Designing a nanobody against an acetyltransferase

The target is an acetyltransferase from unclassified Thermoplasmatales.

Target sequence: MAISIGKKCFIASSATLIGDVMIGDNVAIMDNAVLRGDQNRIIIGDNSNIQDNVTVHTDDDYPTTIGRHVSVGHNAIVHGSIVEDYVIVGMGAITLNGSRIGSGSVIAAGSVVTQNFSVPEKSLVAGIPGAVKRSNDSSLLEYAKLNALAYFNLREGYLQGKYEIIRGSEIEKH

Starting nanobody, numbered sequentially along the chain: QVQLVESGGGLVQPGRSLRLSCAASGYAVSAYASAWYRQAPGKQRELVASIEPGNLTGYADSVKGRFTISRDNGKNTVYLQMNSLKPEDTAVYYCNVNYGEYWGQGTQVTVSS

In silico complex, binder last:
Amino acid sequence: MAISIGKKCFIASSATLIGDVMIGDNVAIMDNAVLRGDQNRIIIGDNSNIQDNVTVHTDDDYPTTIGRHVSVGHNAIVHGSIVEDYVIVGMGAITLNGSRIGSGSVIAAGSVVTQNFSVPEKSLVAGIPGAVKRSNDSSLLEYAKLNALAYFNLREGYLQGKYEIIRGSEIEKH
Amino acid sequence: QVQLVESGGGLVQPGRSLRLSCAASGYAVSAYASAWYRQAPGKQRELVASIEPGNLTGYADSVKGRFTISRDNGKNTVYLQMNSLKPEDTAVYYCNVNYGEYWGQGTQVTVSS
């Protein structure tokens, strides 16, 4: 299956995309992220960001869908999950097969959303195993909007060559 | 036990500055997202500024360019520097951590001539 990438995306040279991966417009995929669509499809919606060292994978019966304006924090794992629009997946968090993260929700850093768990919209999930700590909180949606906008702007800077990038292997060959 | 204690509020004239502090105990501010919210009389609580563990910051349009969120990991404290204060900034300011899992009690900021 071919990889499809929308317009105005920034994809770090160290990121790896494998198999059936569809990426919308204005997406940022940061260093060492792996999007592995070798068992089922991965979809990433417009204006979303996949931060450093994130793993996105699937399972035979579990495609991964990440919506629009989603921020997937450093070292997170999104595995066979449906992540709706305007969600923050906190750094180091894990979402497992069959889980569904309702729009405007936040998965707190380091939390684990267990298999088949359904998170209502505008909810805060924390812990291992993750539990809903608060729901129907519109301020979480505003938090997600601010975070997505910050990464949208960072993406713009990368596309314009704002940041110098040097690889360790290049330094060693002086 | 997680505690957040705000300080630094007060009555100031328009155009002046204030610095709010949110001293945290029971967790490390370096490991979790922190934010400042405010609530004016008769209005809903609104997000003012946020800071992620990697120091990525976000600001509401109404305060962008005037307010700066920061933290000092050594003192386990999050700050809000508020410059060029306007009467519209009058509110109770709250800090929180981990996307609102824990909240402080709030500190009053009043901007009036």
């Amino acid at each position: 299956m071919a990889i499809s990438i929308g317009k105005k995306c920034f994809i770090a040279s160290s990121a790896t995309l494998i198999g059936d991966v569809m990426i919308g417009d204005n997406v940022a995929i940061m260093d060492n992220a792996v999007l592995r669509g070798d068992q089922n499809r991965i979809i990433i919606g417009d204006n979303s960001n996949i931060q450093d060292n994130v793993t996105v994978h699937t399972d035979d019966d579990y495609p991964t869908t990440i919506g629009r304006h989603v921020s997937v924090g450093h070292n997170a794992i999104v595995h066979g999950s449906i992540v709706e629009d305007y969600v923050i997946v906190g750094m180091g968090a894990i979402t497992l097969n069959g889980s569904r993260i309702g729009s405007g929700s936040v998965i707190a850093a380091g939390s684990v959303v267990t298999q088949n768990f359904s998170v209502p919209e505008k909810s805060l999930v924390a812990g291992i195993p993750g539990a809903v700590k608060r729901s129907n909180d519109s301020s979480l949606l505003e938090y997600a909007k601010l975070n997505a906008l910050a990464y949208f702007n960072l993406r713009e800077g990368y596309l314009q060559g704002k940041y110098e990038i040097i690889r360790g292997s290049e330094i060693e060959k002086h | 036990q997680v505690q957040l204690v705000e300080s630094g509020g007060g009555l100031v004239q328009p155009g002046r500055s204030l610095r709010l502090s949110c001293a945290a105990s029971g967790y490390a501010v370096s490991a979790y997202a922190s934010a400042w919210y405010r609530q004016a009389p008769g209005k809903q609580r609104e997000l003012v500024a946020s800071i992620e563990p990697g120091n990525l910051t976000g600001y509401a349009d109404s305060v962008k360019g005037r307010f700066t969120i920061s933290r000092d990991n050594g003192k386990n404290t999050v700050y809000l520097q508020m410059n060029s204060l306007k009467p519209e900034d009058t509110a109770v300011y709250y800090c929180n951590v981990n996307y609102g899992e824990y909240w402080g009690q709030g500190t009053q900021v009043t901007v009036s001539s």

All structures and outcomes here come from a prediction model rather than from measurement, so real binding may differ.

1. Q: What does S34->G/S50->N/L56->M, spanning CDR1 and CDR2, do to the starting nanobody? A: It is predicted to bind worse, and the start remains the best design so far. Neither version can be placed reliably on the target, so there are no contacts to explain the drop or to single out one edit.

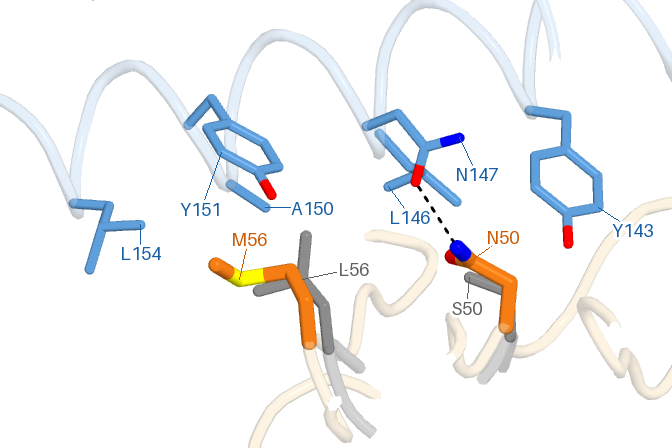
Edits L56->M/S50->N near target Y143, N147 and Y151, with old side chains in gray, new ones in orange and target residues in blue. Throughout, dashed lines are the polar contacts of just the one model drawn; only those that persist from model to model count as bonds in the text.

2. Q: How does the start respond to G54->E in CDR2? A: Predicted binding is stronger, and the edit is carried forward. The binder now takes a definite position, with its E54 just brushing target H74. So light a contact hardly explains the gain, though replacing a flexible glycine may help settle the loop.

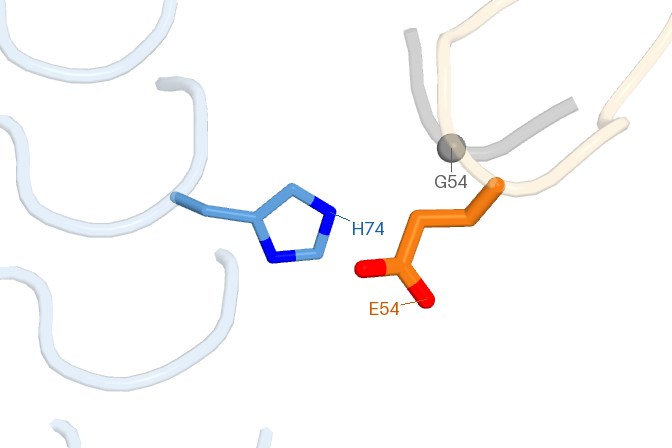
The G54->E edit beside target H74.

3. Q: With E54 in place, what comes of L56->P in the same loop? A: The design ranks far lower, so leucine stays. Binder L56 rests against A150 and Y151 on a target helix, whereas the proline variant has no dependable placement. Proline has less reach and restricts the backbone, so it probably gives up this hydrophobic contact and may distort CDR2.

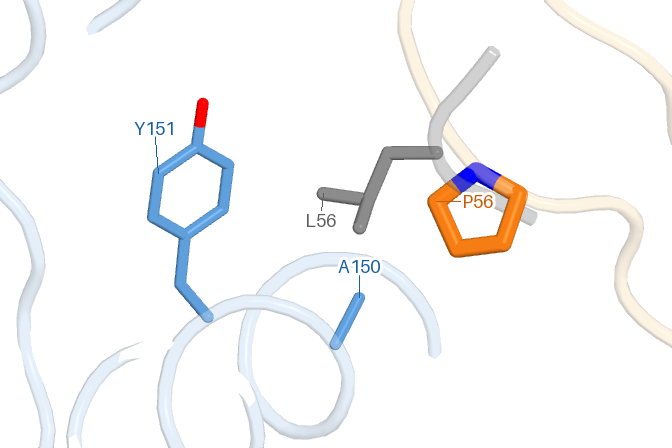
The L56->P edit with target A150 and Y151.

4. Q: What happens with S34->E/Y99->G/E101->Y, in CDR1 and CDR3? A: Predicted binding is much weaker, and the edits are dropped. Beforehand, binder S34 grazes target Y143, binder Y99 lies against target I88, V106 and Y143, and binder E101 meets target A126. Afterward, the binding position is uncertain. Removing a ring from a hydrophobic patch is a plausible cause, but the three effects cannot be separated here.

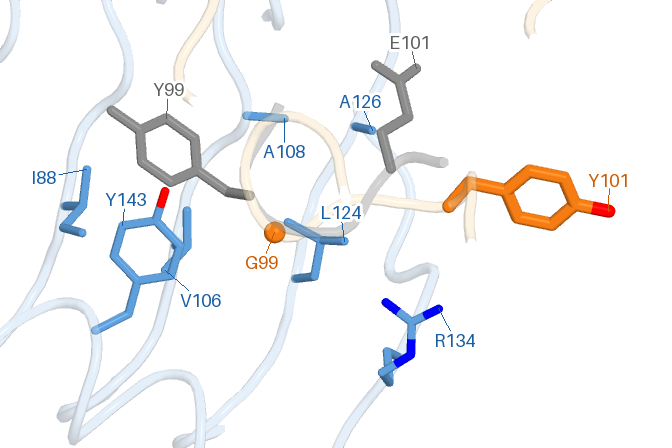
Edits Y99->G/E101->Y overlaid on the earlier pose, with target I88, V106, A126 and Y143.

5. Q: How does A35->L in CDR1 fare? A: It is predicted to bind far worse and is not kept. Binder A35 already sits against target Y143, and with leucine no reliable complex emerges. There is likely too little room beside the ring for a branched side chain, however well its hydrophobic character would suit.

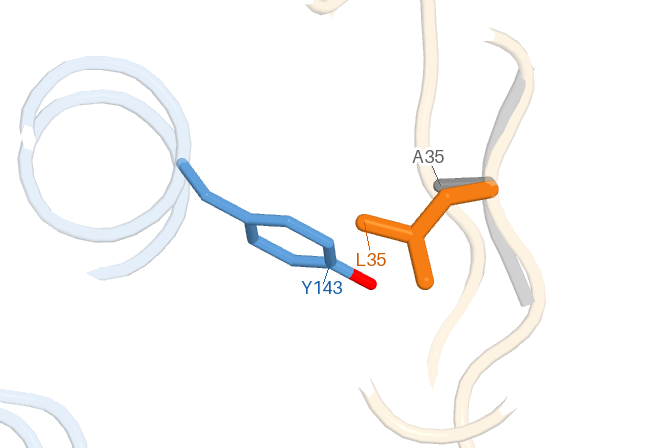
The A35->L edit overlaid on the earlier pose, beside target Y143.

6. Q: What is the effect of G100->N in CDR3? A: The design ranks lower, so glycine stays. Binder G100 hydrogen-bonds to target R134 through its backbone, while the asparagine variant cannot be positioned with confidence. Glycine permits close approaches and unusual backbone angles, either of which this bond may need.

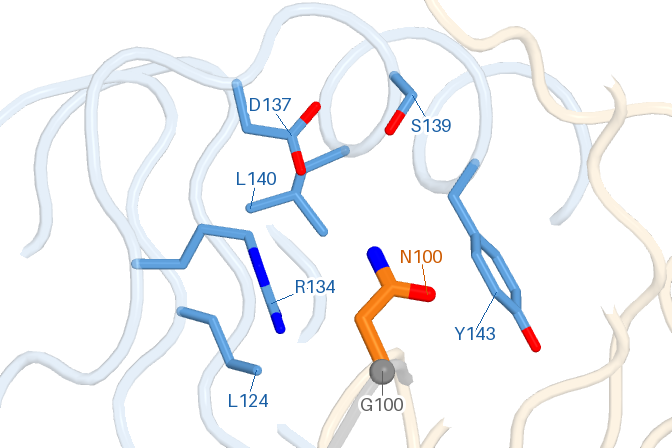
The G100->N edit overlaid on the earlier pose, near target R134, L140 and Y143.

7. Q: Where does T57->Y/Y59->K/N98->T, in CDR2 and CDR3, rank? A: Far lower than the best design so far, which is retained. Binder T57 and Y59 only skim target A150 and L146, respectively, while binder N98 leans on target A109 and hydrogen-bonds to its backbone. The variant has no clear docking position. Threonine may be unable to make that bond, but either CDR2 edit could also be responsible.

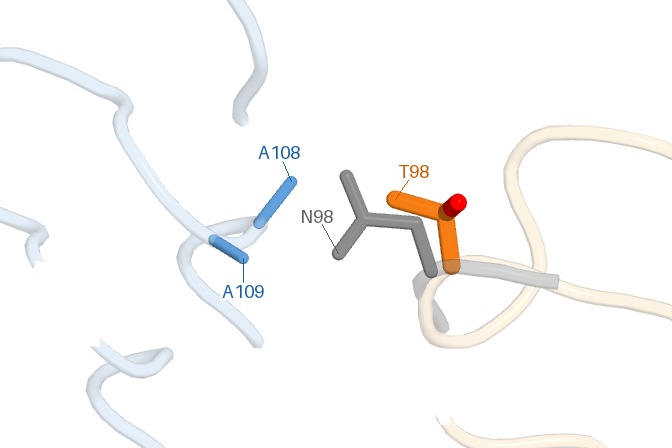
The N98->T edit with target A108 and A109.

8. Q: What does G100->A do? A: Predicted binding is weaker, and the edit is discarded. The arrangement in which the binder's backbone bonds to target R134 again gives way to an uncertain one. Since both a methyl group and a polar amide are unfavorable, the difficulty seems to lie in having a side chain here at all.

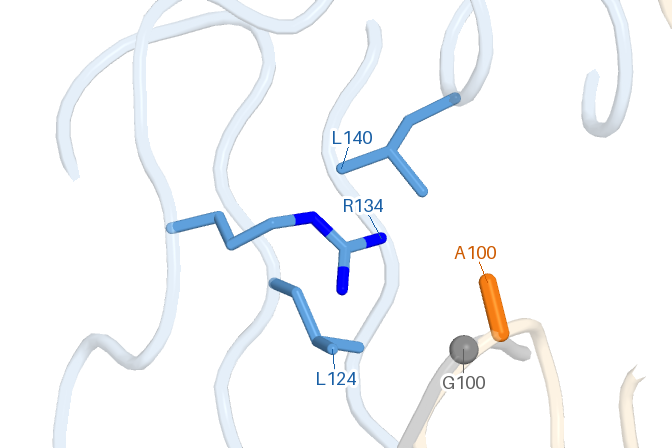
The G100->A edit with target L124, R134 and L140.

9. Q: What follows from Y99->N alone? A: The design is predicted to bind much worse, so tyrosine stays. Its ring covers target I88, V106 and Y143, and with asparagine the binder finds no convincing position. A short polar amide is probably a poor substitute on this nonpolar surface. That also fits design 4, where the ring is removed alongside other edits.

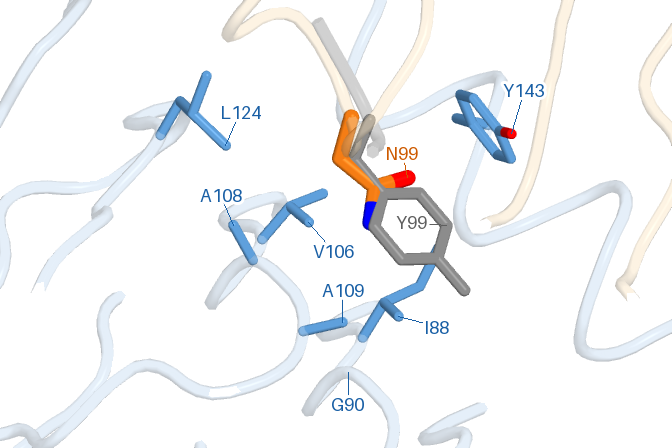
The Y99->N edit overlaid on the earlier pose, with target I88, V106 and Y143.

10. Q: How does P53->I in CDR2 compare? A: It ranks far lower and is set aside. Binder P53 nestles against target M91, but the variant's contacts cannot be trusted. Isoleucine is also hydrophobic, which suggests that proline's compact shape or its hold on the backbone is what matters.

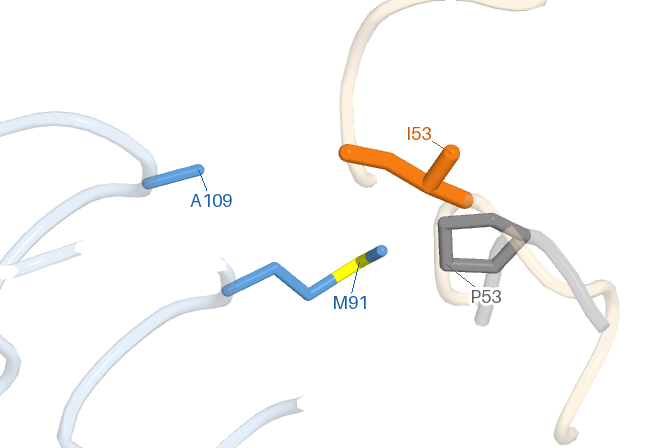
The P53->I edit with target M91 and A109.

11. Q: What happens with A35->G/E52->F/N55->G, in CDR1 and CDR2? A: Predicted binding is much stronger, making this the best design so far. The binder shifts on the target. Where its A35 pressed against target Y143, G35 hydrogen-bonds to that residue through the backbone. Binder E52 had a hydrogen bond to target N147, whereas F52 lies against both Y143 and N147. Binder position 55 makes no lasting contact before or after. Elsewhere, binder A33 gains contact with target Y143, binder N96 hydrogen-bonds to it, and binder E54 settles against target M91. Binder Y32 leaves target A109, and binder Y37 leaves target S139 and Y143. Enclosing Y143 with both nonpolar contacts and hydrogen bonds plausibly explains the gain, although no single edit can be credited.

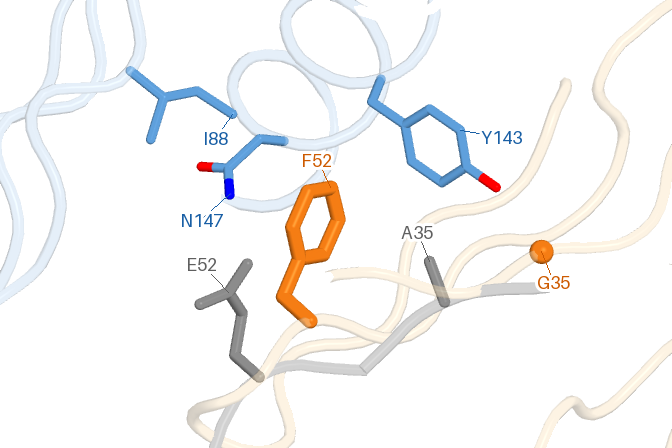
Edits E52->F/A35->G with target I88, Y143 and N147.

12. Q: On this new background, what does G100->F do? A: It is predicted to bind far worse, and glycine is kept. Binder G100 now only brushes target S139 and Y143, yet with phenylalanine the complex becomes uncertain. As with asparagine and alanine, tight space or a need for glycine's flexibility is the likely reason. A light contact need not mean spare room.

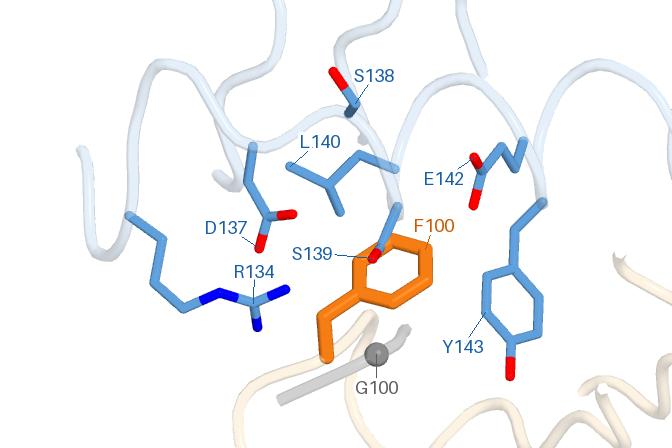
The G100->F edit overlaid on the earlier pose, near target R134, S139 and Y143.

13. Q: How does S50->Q/Y59->M/N98->Y fare? A: The design ranks much lower, and none of its edits is kept. Beforehand, binder S50 sits against target Y143, binder Y59 grazes target L146 and L149, and the backbone of binder N98 hydrogen-bonds to target R134. The variant cannot be placed reliably. Larger side chains at 50 or 98 may crowd the interface, but their effects are not isolated.

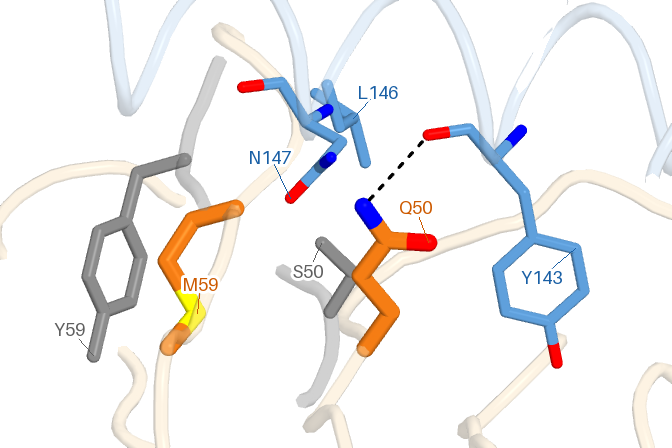
Edits S50->Q/Y59->M with target Y143, L146 and N147.

14. Q: What comes of S34->A in CDR1? A: Predicted binding is essentially unchanged, so serine stays. Either residue makes only glancing contact with target Y143, suggesting that the serine hydroxyl contributes little. Binder Y32 picks up a contact with target A108, with no clear benefit.

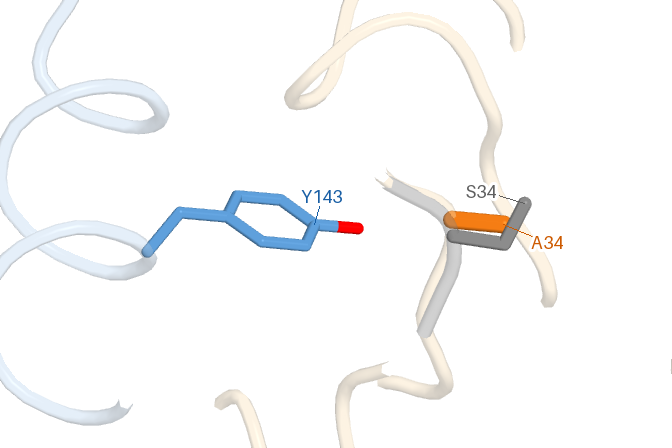
The S34->A edit beside target Y143.

15. Q: What is the effect of N98->G in CDR3? A: The design is predicted to bind far better and becomes the best design so far. The hydrogen bond to target R134 survives, since it uses the binder's backbone, and binder Y32 gains contact with target L124. Removing the side chain may let the loops fit more closely against the target's strands, though the one visible change only partly explains so large a gain.

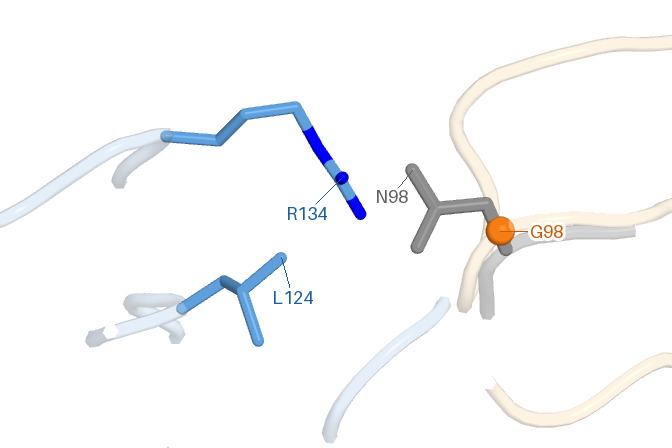
The N98->G edit with target L124 and R134.

16. Q: With G98 in place, how does S50->E in CDR2 compare? A: Predicted binding is far weaker, so serine is retained. Binder S50 fits against target Y143, whereas the glutamate variant has no well-defined position. A longer, charged side chain probably crowds the ring or is costly to bury. This is consistent with designs 1 and 13, which enlarge the same residue among other edits.

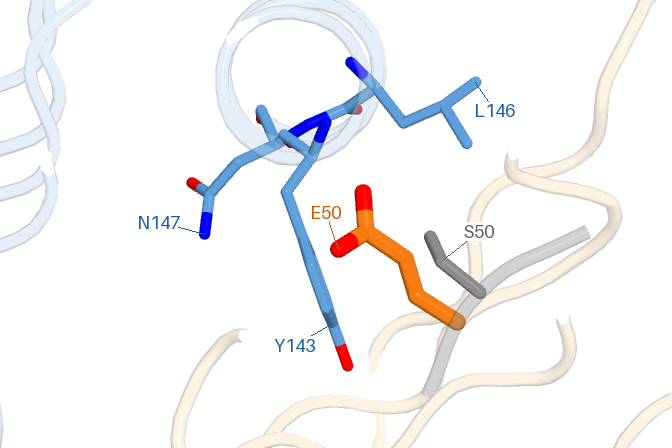
The S50->E edit with target Y143, L146 and N147.

The best design overall is design 15, which carries A35->G/E52->F/G54->E/N55->G/N98->G. It ranks far higher than the start, and its interface is predicted with confidence.

Final sequence: QVQLVESGGGLVQPGRSLRLSCAASGYAVSAYASGWYRQAPGKQRELVASIFPEGLTGYADSVKGRFTISRDNGKNTVYLQMNSLKPEDTAVYYCNVGYGEYWGQGTQVTVSS

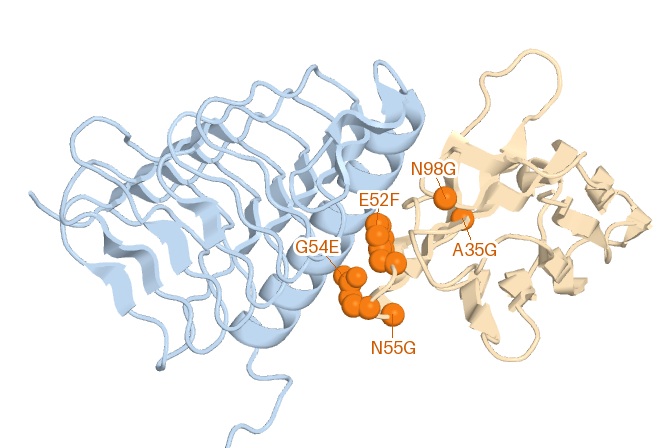
The whole final complex, with the target in pale blue, the binder in pale orange and side chains that differ from the start as orange spheres.

The predictions favor a binder that surrounds the target's helical Y143. Binder A33, L47, S50, F52 and Y99 lie against it, while N96 and the backbone of G35 supply hydrogen bonds. Aromatic and aliphatic side chains extend this core: binder F52 reaches target I88 and N147, Y99 reaches target V106 and L140, L56 covers target N147, A150 and Y151, and Y32 covers target A108 and L124. Glutamate is preferred to glycine at binder position 54, which ends up against target M91.

Polar contacts complete the modelled interface. Target R134 takes backbone hydrogen bonds from binder G98 and Y99 and a salt bridge from binder E101, while target E142 hydrogen-bonds to the binder's framework Y37.

Between the large side chains, the predictions favor small binder residues: glycine at 98 and 100, serine at 50, and glycine at 35, though that edit is tested only in combination. They argue against leucine at 35, a long or charged residue at 50, a side chain at 100, proline at 56, trading P53 for isoleucine, and removing the ring of Y99.